Designing a small binder for an Acidianus infernus protein

The surface this binder covers consists of an exposed strand and the helices on either side of it, a largely hydrophobic patch with polar and charged residues around its rim. It belongs to a nucleoside phosphorylase domain-containing protein from Acidianus infernus, and the sequence used may be just one domain of it.

Target sequence: MHRIAQLHRRLKLLVRLKSLVLILIGNGVKLILRYGTAGSLNEKIKVGSYFIPIGVTHHDKSSLYQIIREDIMPALSPDLELAYKLYYFLKSQGLEVNYGTLFQSDDFYSEIHLKFDDAVDMESGTIFLLSKIHGIRSASLLIIANYKGKWINYEEIYRRDSEKVLDFLINFV

Starting binder, 75 residues: MSDEEQKAEYALQFTDGGRIILFAIAPSLKVGIKIKKEIVDEFADENSKDKWKILVNGEPDDDYPYTLELRKVKN

A model of the two together, with the target as the first chain:
Amino acid sequence: MHRIAQLHRRLKLLVRLKSLVLILIGNGVKLILRYGTAGSLNEKIKVGSYFIPIGVTHHDKSSLYQIIREDIMPALSPDLELAYKLYYFLKSQGLEVNYGTLFQSDDFYSEIHLKFDDAVDMESGTIFLLSKIHGIRSASLLIIANYKGKWINYEEIYRRDSEKVLDFLINFV
Amino acid sequence: MSDEEQKAEYALQFTDGGRIILFAIAPSLKVGIKIKKEIVDEFADENSKDKWKILVNGEPDDDYPYTLELRKVKN
């Protein structure tokens, strides 16, 4: 029962990401910053560091394709000014931060056939796509929480840094 | 509340058990409160509705598993 409840919660949240973003957009939100987690696909991108995707690869047409309803695979990227200023802000705080390409997976399990991307998550590309469609600004800030299936306790990093990230955003706008 | 506070932009912070944290900028306090209510209505079930709390420029309560915070952007 505990495992079934956890799975049900994950499925609800994943299905509802579009609804969350649409509620924000429908109420006049012009800027969204994801502050989440990713897995590293690149040994040079260390667990415990930050990652800012500047491009997102996707291969599961079923989830992203259903949003765009076209045969063309969209180019998915953040707002350049937001991502750039966030990157240099984090460096100014003495934090390890990298940028690169991200694979958006619809499945948590991601066996390494992906030689091209530096990190993997499940949400950043969807946020970038909806932002582009609706003319709003977005970026993604990711804590690298795992590498090759080994996880850290990333909650301490959230607690350490979340007010710094919020303060950055408050001063950016 | 002053007219200036009602017109100020507010940052929303969404937390759901550490799975997704998302920041957004609401164009006013009134809109920020409306967004929070709509999110609670969409995502909260009957057993969790009473546990949501609107915090305006305040600290999160550790007893609440679901928080939406509003933080004034300027001043």

The binder's second strand pairs with the target's strand through backbone hydrogen bonds. Its second helix lies against target Leu20, Ile23, Leu24 and Asn27, while its fourth strand reaches target Glu163, Leu166 and Ile170. All structures and outcomes here are computed, not measured by experiment. Each mutant is compared with the parent sequence, meaning the best design so far, and only an improvement replaces that parent.

Q: Y66E replaces a tyrosine on the binder's fourth strand that grazes target Arg9. What is the predicted effect on binding?

A: None. The glutamate finds no lasting partner, despite carrying the opposite charge to that arginine. The tyrosine's glancing contact probably contributes little.

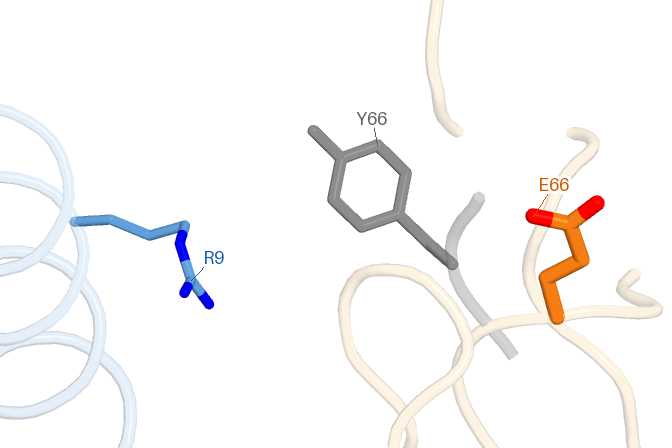
Binder swap Y66E beside target Arg9, with the old side chain in gray, the new one in orange and the target residue in blue. Each close-up shows one of several predicted models, with close polar atoms joined by dashes; only those that persist from model to model count as bonds in the text.

Q: Binder Lys34, in the second helix, hydrogen-bonds to target Asn27. Is K34A an upgrade?

A: No, the prediction is more of a sidegrade. Alanine cannot make that bond and hardly reaches the asparagine. Elsewhere, binder Glu9 gains a salt bridge and binder Ile25 a backbone hydrogen bond, both with target Lys30, so the loss may be either minor or offset.

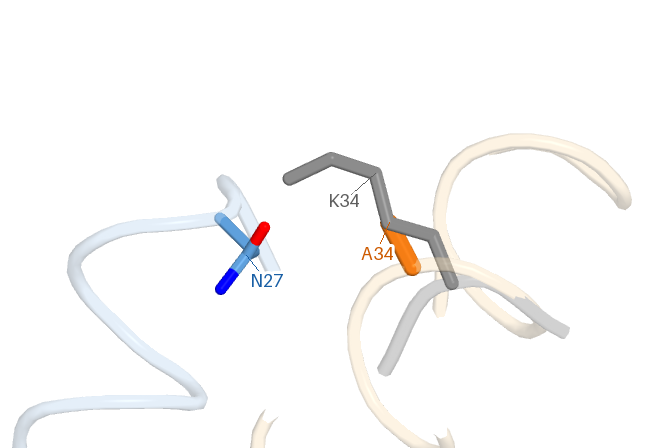
Binder swap K34A beside target Asn27.

Q: Binder Asp16, on the first strand, forms a salt bridge with target Arg9. If D16S is the only difference from the parent sequence, does binding stay the same?

A: Yes, it is predicted to stay about the same. Serine makes no steady contact with the target. Exposed salt bridges often add little because water competes for both charges, which may be the case here.

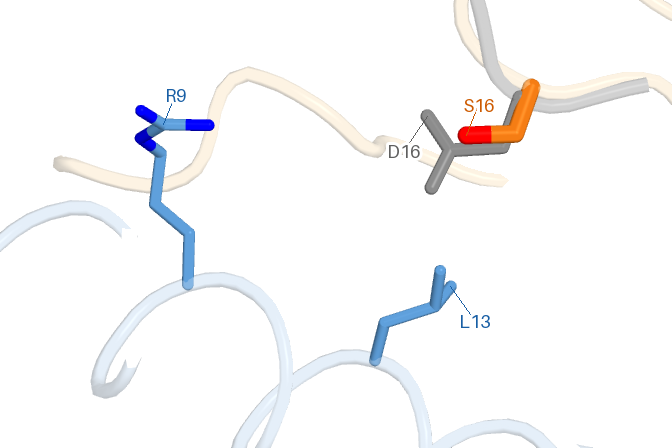
Binder swap D16S with target Arg9 and Leu13.

Q: Binder Phe23, on the second strand, pairs its backbone with target Leu33 and nestles among target Leu33, Tyr35, Val165, Leu166 and Leu169. Binder Val73, in a loop, rests on target Ile170 and Val173. In which direction, if any, does F23S/V73L move binding?

A: Downward: predicted binding deteriorates sharply. The binder can no longer be placed on the target with confidence, so there are no new contacts to read. Trading a well-packed aromatic ring for a small polar serine is the likelier cause, although neither swap is tested alone.

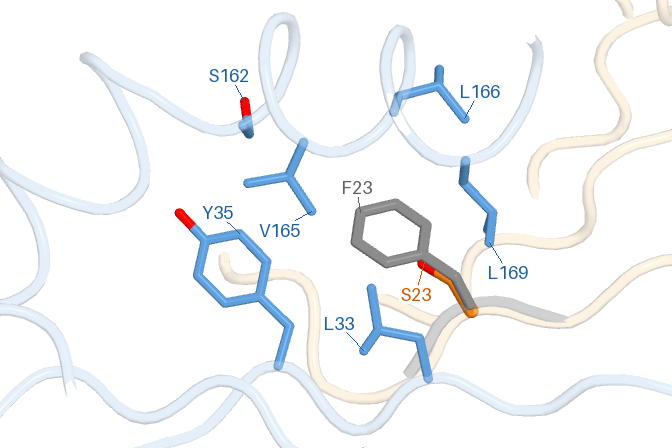
Binder swap F23S among target Leu33, Tyr35, Ser162, Val165, Leu166 and Leu169.

Q: Binder Ile21, on the second strand, shares a backbone hydrogen bond with target Tyr35, while binder Glu69, on the fourth, has no regular target partner. Should I expect I21T/E69R to boost binding?

A: Yes, a boost is predicted, and this mutant becomes the parent sequence. Threonine, which like isoleucine suits a strand, keeps the backbone bond. The new arginine forms a salt bridge with target Glu163. Turning a negative charge positive near that glutamate plausibly helps, but the two contributions cannot be separated.

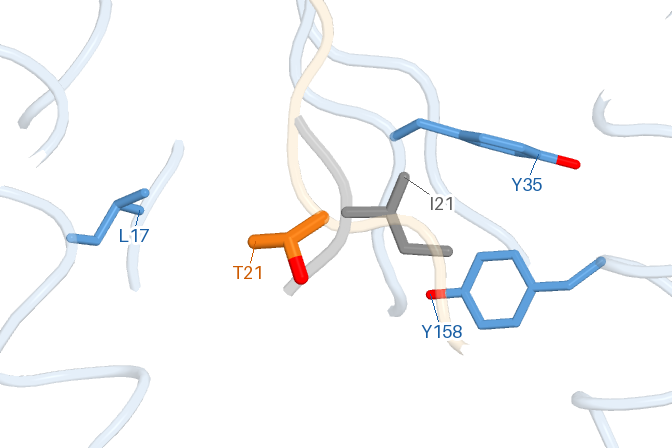
Binder swap I21T with target Leu17, Tyr35 and Tyr158.

Q: D63N removes the charge from a binder loop aspartate that has no lasting target contact. What verdict describes the predicted effect on binding?

A: None. The asparagine also stays off the target, suggesting that this charge matters little to the interface.

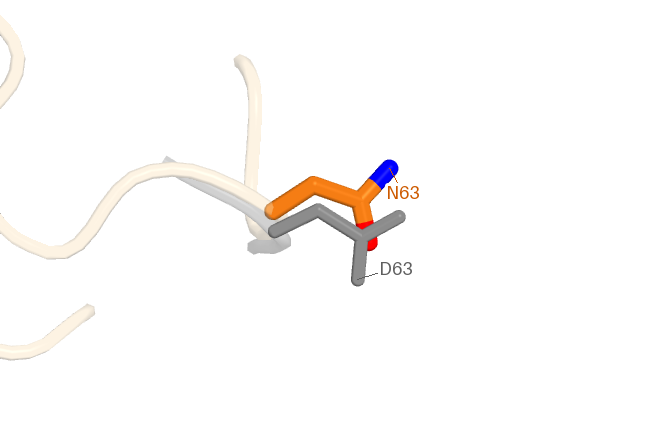
Binder swap D63N, with no target residue close enough to draw.

Q: Binder Ser48 sits in another loop, without a steady target partner. Is S48T an upgrade?

A: No, it is modelled as a sidegrade. Threonine adds a methyl group but no contact of its own. Shifts elsewhere, including a salt bridge between binder Asp16 and target Arg16, bring no evident net gain.

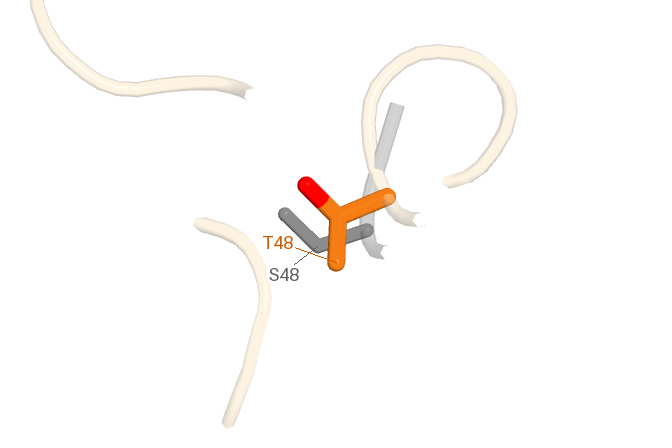
Binder swap S48T, with no target residue near enough to show.

Q: In the current parent sequence, Ile20 on the binder's second strand leans against target Tyr35 and Tyr158. With I20Q as the only difference, does binding remain the same?

A: Yes, it is expected to remain much the same. Glutamine hydrogen-bonds to target Arg34 and Glu123 instead, and these polar contacts may roughly repay the lost hydrophobic packing.

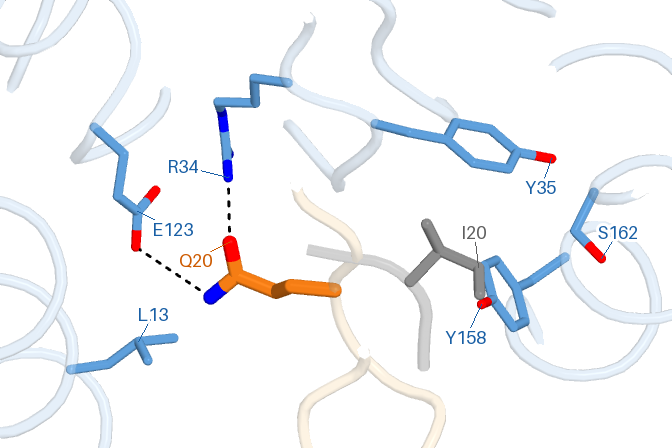
Binder swap I20Q with target Leu13, Arg34, Tyr35, Glu123, Tyr158 and Ser162.

Q: Binder Pro27, in the loop after the second strand, brushes target Asn27 and Gly28. Which way, if either, does P27L move binding?

A: Downward: computed binding weakens. Leucine brushes the same residues, so the contacts do not explain the result. Proline's rigid backbone may help hold this loop in shape.

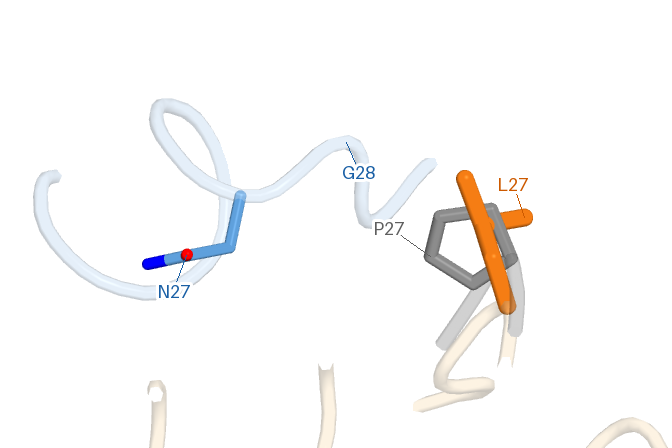
Binder swap P27L beside target Asn27 and Gly28.

Q: Asp16, on the binder's first strand, now rests against target Leu13. Should I expect D16N to boost binding?

A: No, expect no change in predicted binding. Asparagine only skims that leucine. Together with the serine mutant, this suggests that the position does not need a negative charge.

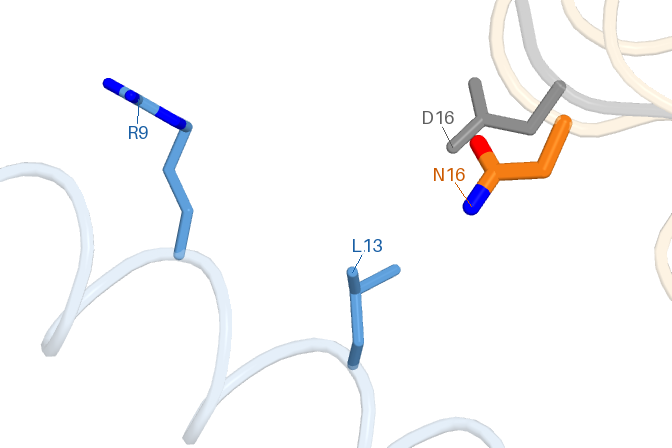
Binder swap D16N with target Arg9 and Leu13.

Q: Binder Arg19, on the second strand, lies against target Tyr154 and hydrogen-bonds to it, and the binder's loop residue Val73 touches target Ile170 and Val173. What is the predicted binding consequence of R19W/V73Y?

A: Decline. Tryptophan gives up target Tyr154 for target Leu13, while the new tyrosine keeps the valine's partners. Binder Ile25 also loses its packing against target Leu31. The lost arginine contacts or the bulk of either ring could be responsible.

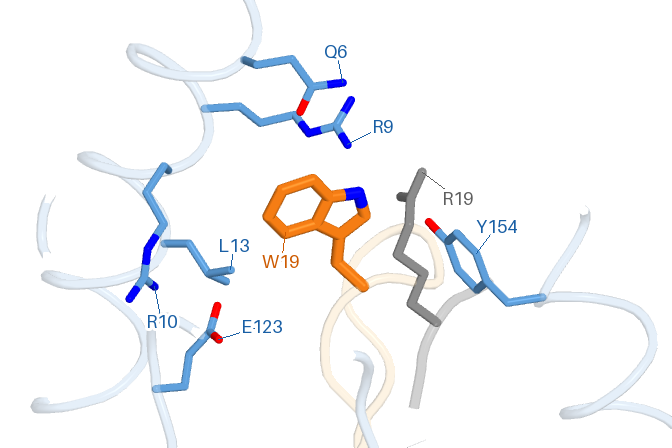
Binder swap R19W, with the old binder laid onto the new pose, near target Gln6, Arg9, Arg10, Leu13, Glu123 and Tyr154.

Q: Glu9, in a binder loop, just reaches target Val173. Is E9R an upgrade?

A: No, a sidegrade is predicted. Arginine lies against that valine and hydrogen-bonds to its backbone. These contacts are at the very end of the target chain, where they may be too mobile to add much.

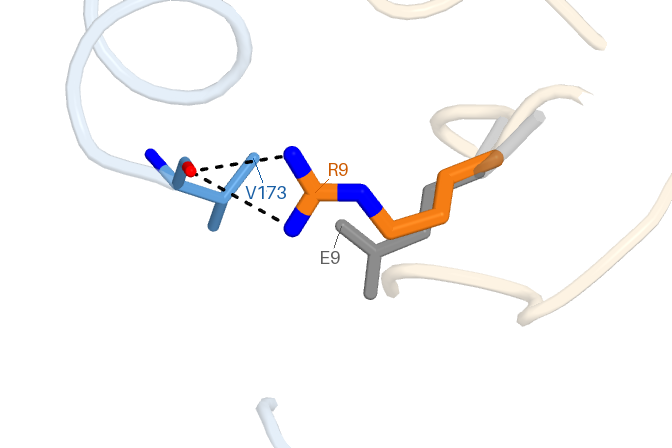
Binder swap E9R beside target Val173.

Q: Binder Ile20, on the second strand, touches target Tyr35 and Tyr158, whereas binder Asn57, in a loop, has no stable target contact. What is the direction of any change in binding for I20T/N57D?

A: Upward: predicted binding improves, and both swaps join the parent sequence. Threonine keeps target Tyr35 but lets go of target Tyr158, and the aspartate stays off the target. Binder Arg19 gains contact with target Glu155, while some packing is lost elsewhere. The contacts offer no clear explanation, and neither swap can be credited alone.

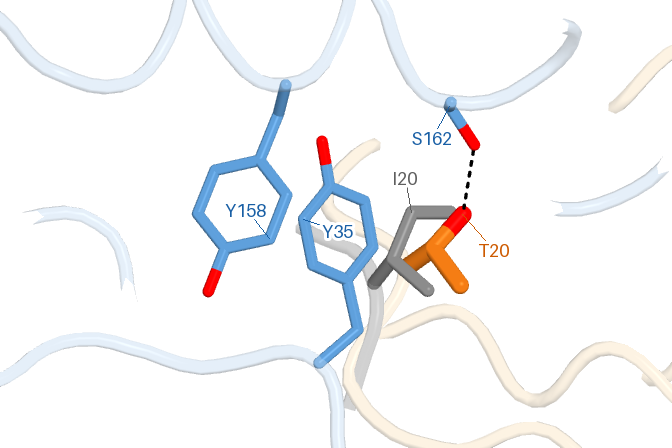
Binder swap I20T with target Tyr35, Tyr158 and Ser162.

Q: In the binder's second helix, Val31 presses against target Asn27 and Glu38 hydrogen-bonds to it. If V31N/E38S is all that differs from the parent sequence, does binding stay the same?

A: Yes, modelled binding holds about level. The new asparagine hydrogen-bonds to the backbone of target Asn27, while serine only grazes target Ile23 and Asn27. Binder Lys34 loses its hydrogen bond too. This polar patch seems to tolerate several arrangements.

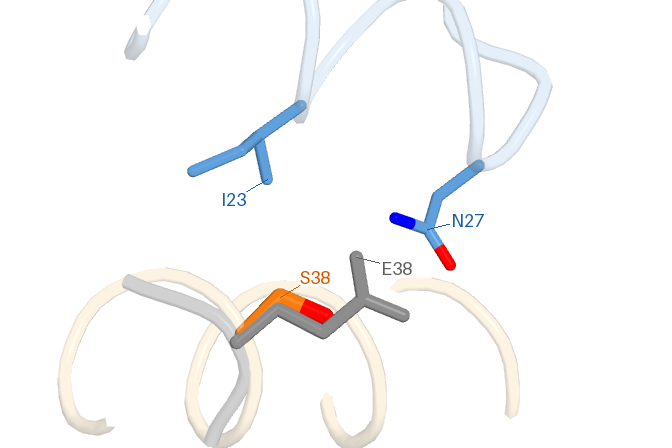
Binder swap E38S with target Ile23 and Asn27.

Q: Binder Lys36 lies in the second helix and makes no sustained target contact. Should I expect K36F to boost binding?

A: Yes, a large boost is predicted, and the swap is carried forward. Phenylalanine has no steady target contact either, so the effect appears indirect. Binder Ala11, Phe14 and Leu22 gain packing against target Ile170, Leu20 and Leu24 respectively, though binder Arg19 and Ala24 lose some contacts. Perhaps the ring firms up the binder's own fold and adjusts how it sits.

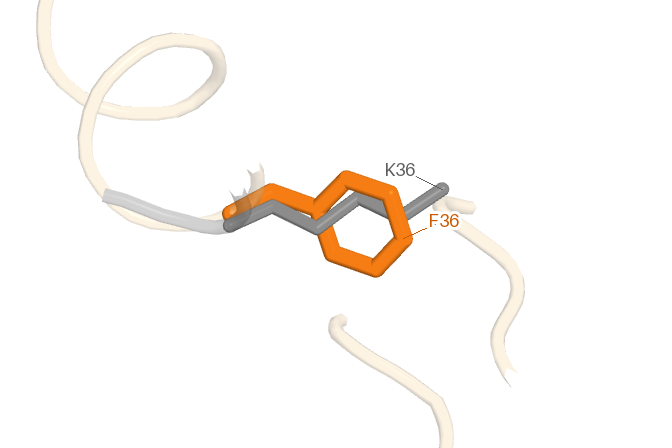
Binder swap K36F, with no target residue close enough to draw.

Q: Binder Leu22, on the second strand, sits among target Leu17, Leu20, Leu24 and Ile32. Binder Arg71, on the fourth, forms salt bridges with target Glu163 and Asp167 and lies across target Leu166 and Ile170. What verdict describes the predicted effect of L22D/R71N on binding?

A: Decline, and a large one. Aspartate abandons the hydrophobic cluster for a salt bridge with target Arg34. Asparagine keeps only the contact with target Leu166. Both the lost packing and the lost charge pairing could be costly, and this mutant cannot tell them apart.

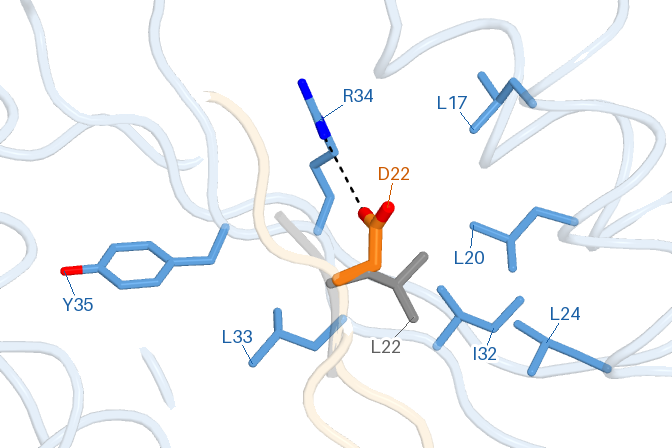
Binder swap L22D with target Leu17, Leu20, Leu24, Ile32, Leu33, Arg34 and Tyr35.

The best design overall carries I20T/I21T/K36F/N57D/E69R. It is predicted to bind far better than the starting binder, and its interface is modelled with confidence.

Final sequence: MSDEEQKAEYALQFTDGGRTTLFAIAPSLKVGIKIFKEIVDEFADENSKDKWKILVDGEPDDDYPYTLRLRKVKN

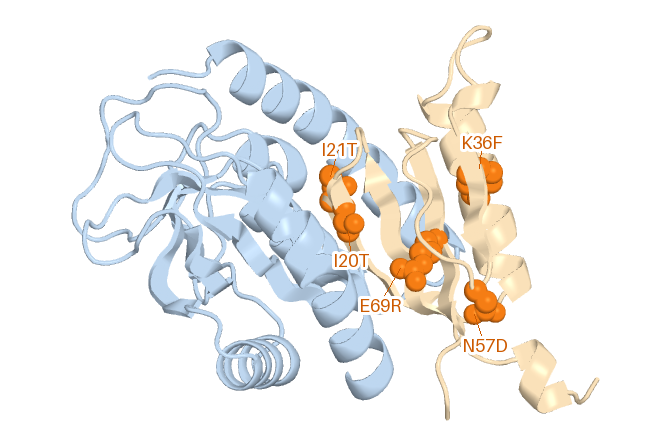
The whole final complex, with the target in pale blue, the binder in pale orange and the side chains that differ from the start as orange spheres.

The predictions favor a binder strand whose backbone, at positions 21, 23 and 25, pairs with target Tyr35, Leu33 and Leu31, with hydrophobic side chains on both faces. On one face, binder Leu22 meets target Leu17, Leu20, Leu24 and Ile32. On the other, binder Phe23 and Ile25 cover the patch around target Leu169. Arginines at binder positions 69 and 71 complement the acidic rim at target Glu163 and Asp167.

They also favor phenylalanine over lysine at binder position 36, away from the interface, and proline over leucine at 27. Threonines at binder positions 20 and 21 and aspartate at 57 belong to improved mutants, but like the arginine at 69, each is supported only as part of a pair. Binder positions 9, 16, 31, 34, 38, 48, 63 and 66 tolerate the swaps tried without gaining from them. With the caution that the evidence comes from paired swaps, the predictions argue against small polar or charged residues at binder positions 22 and 23, against losing the arginine at 71, and against bulky aromatics at 19 and 73 together.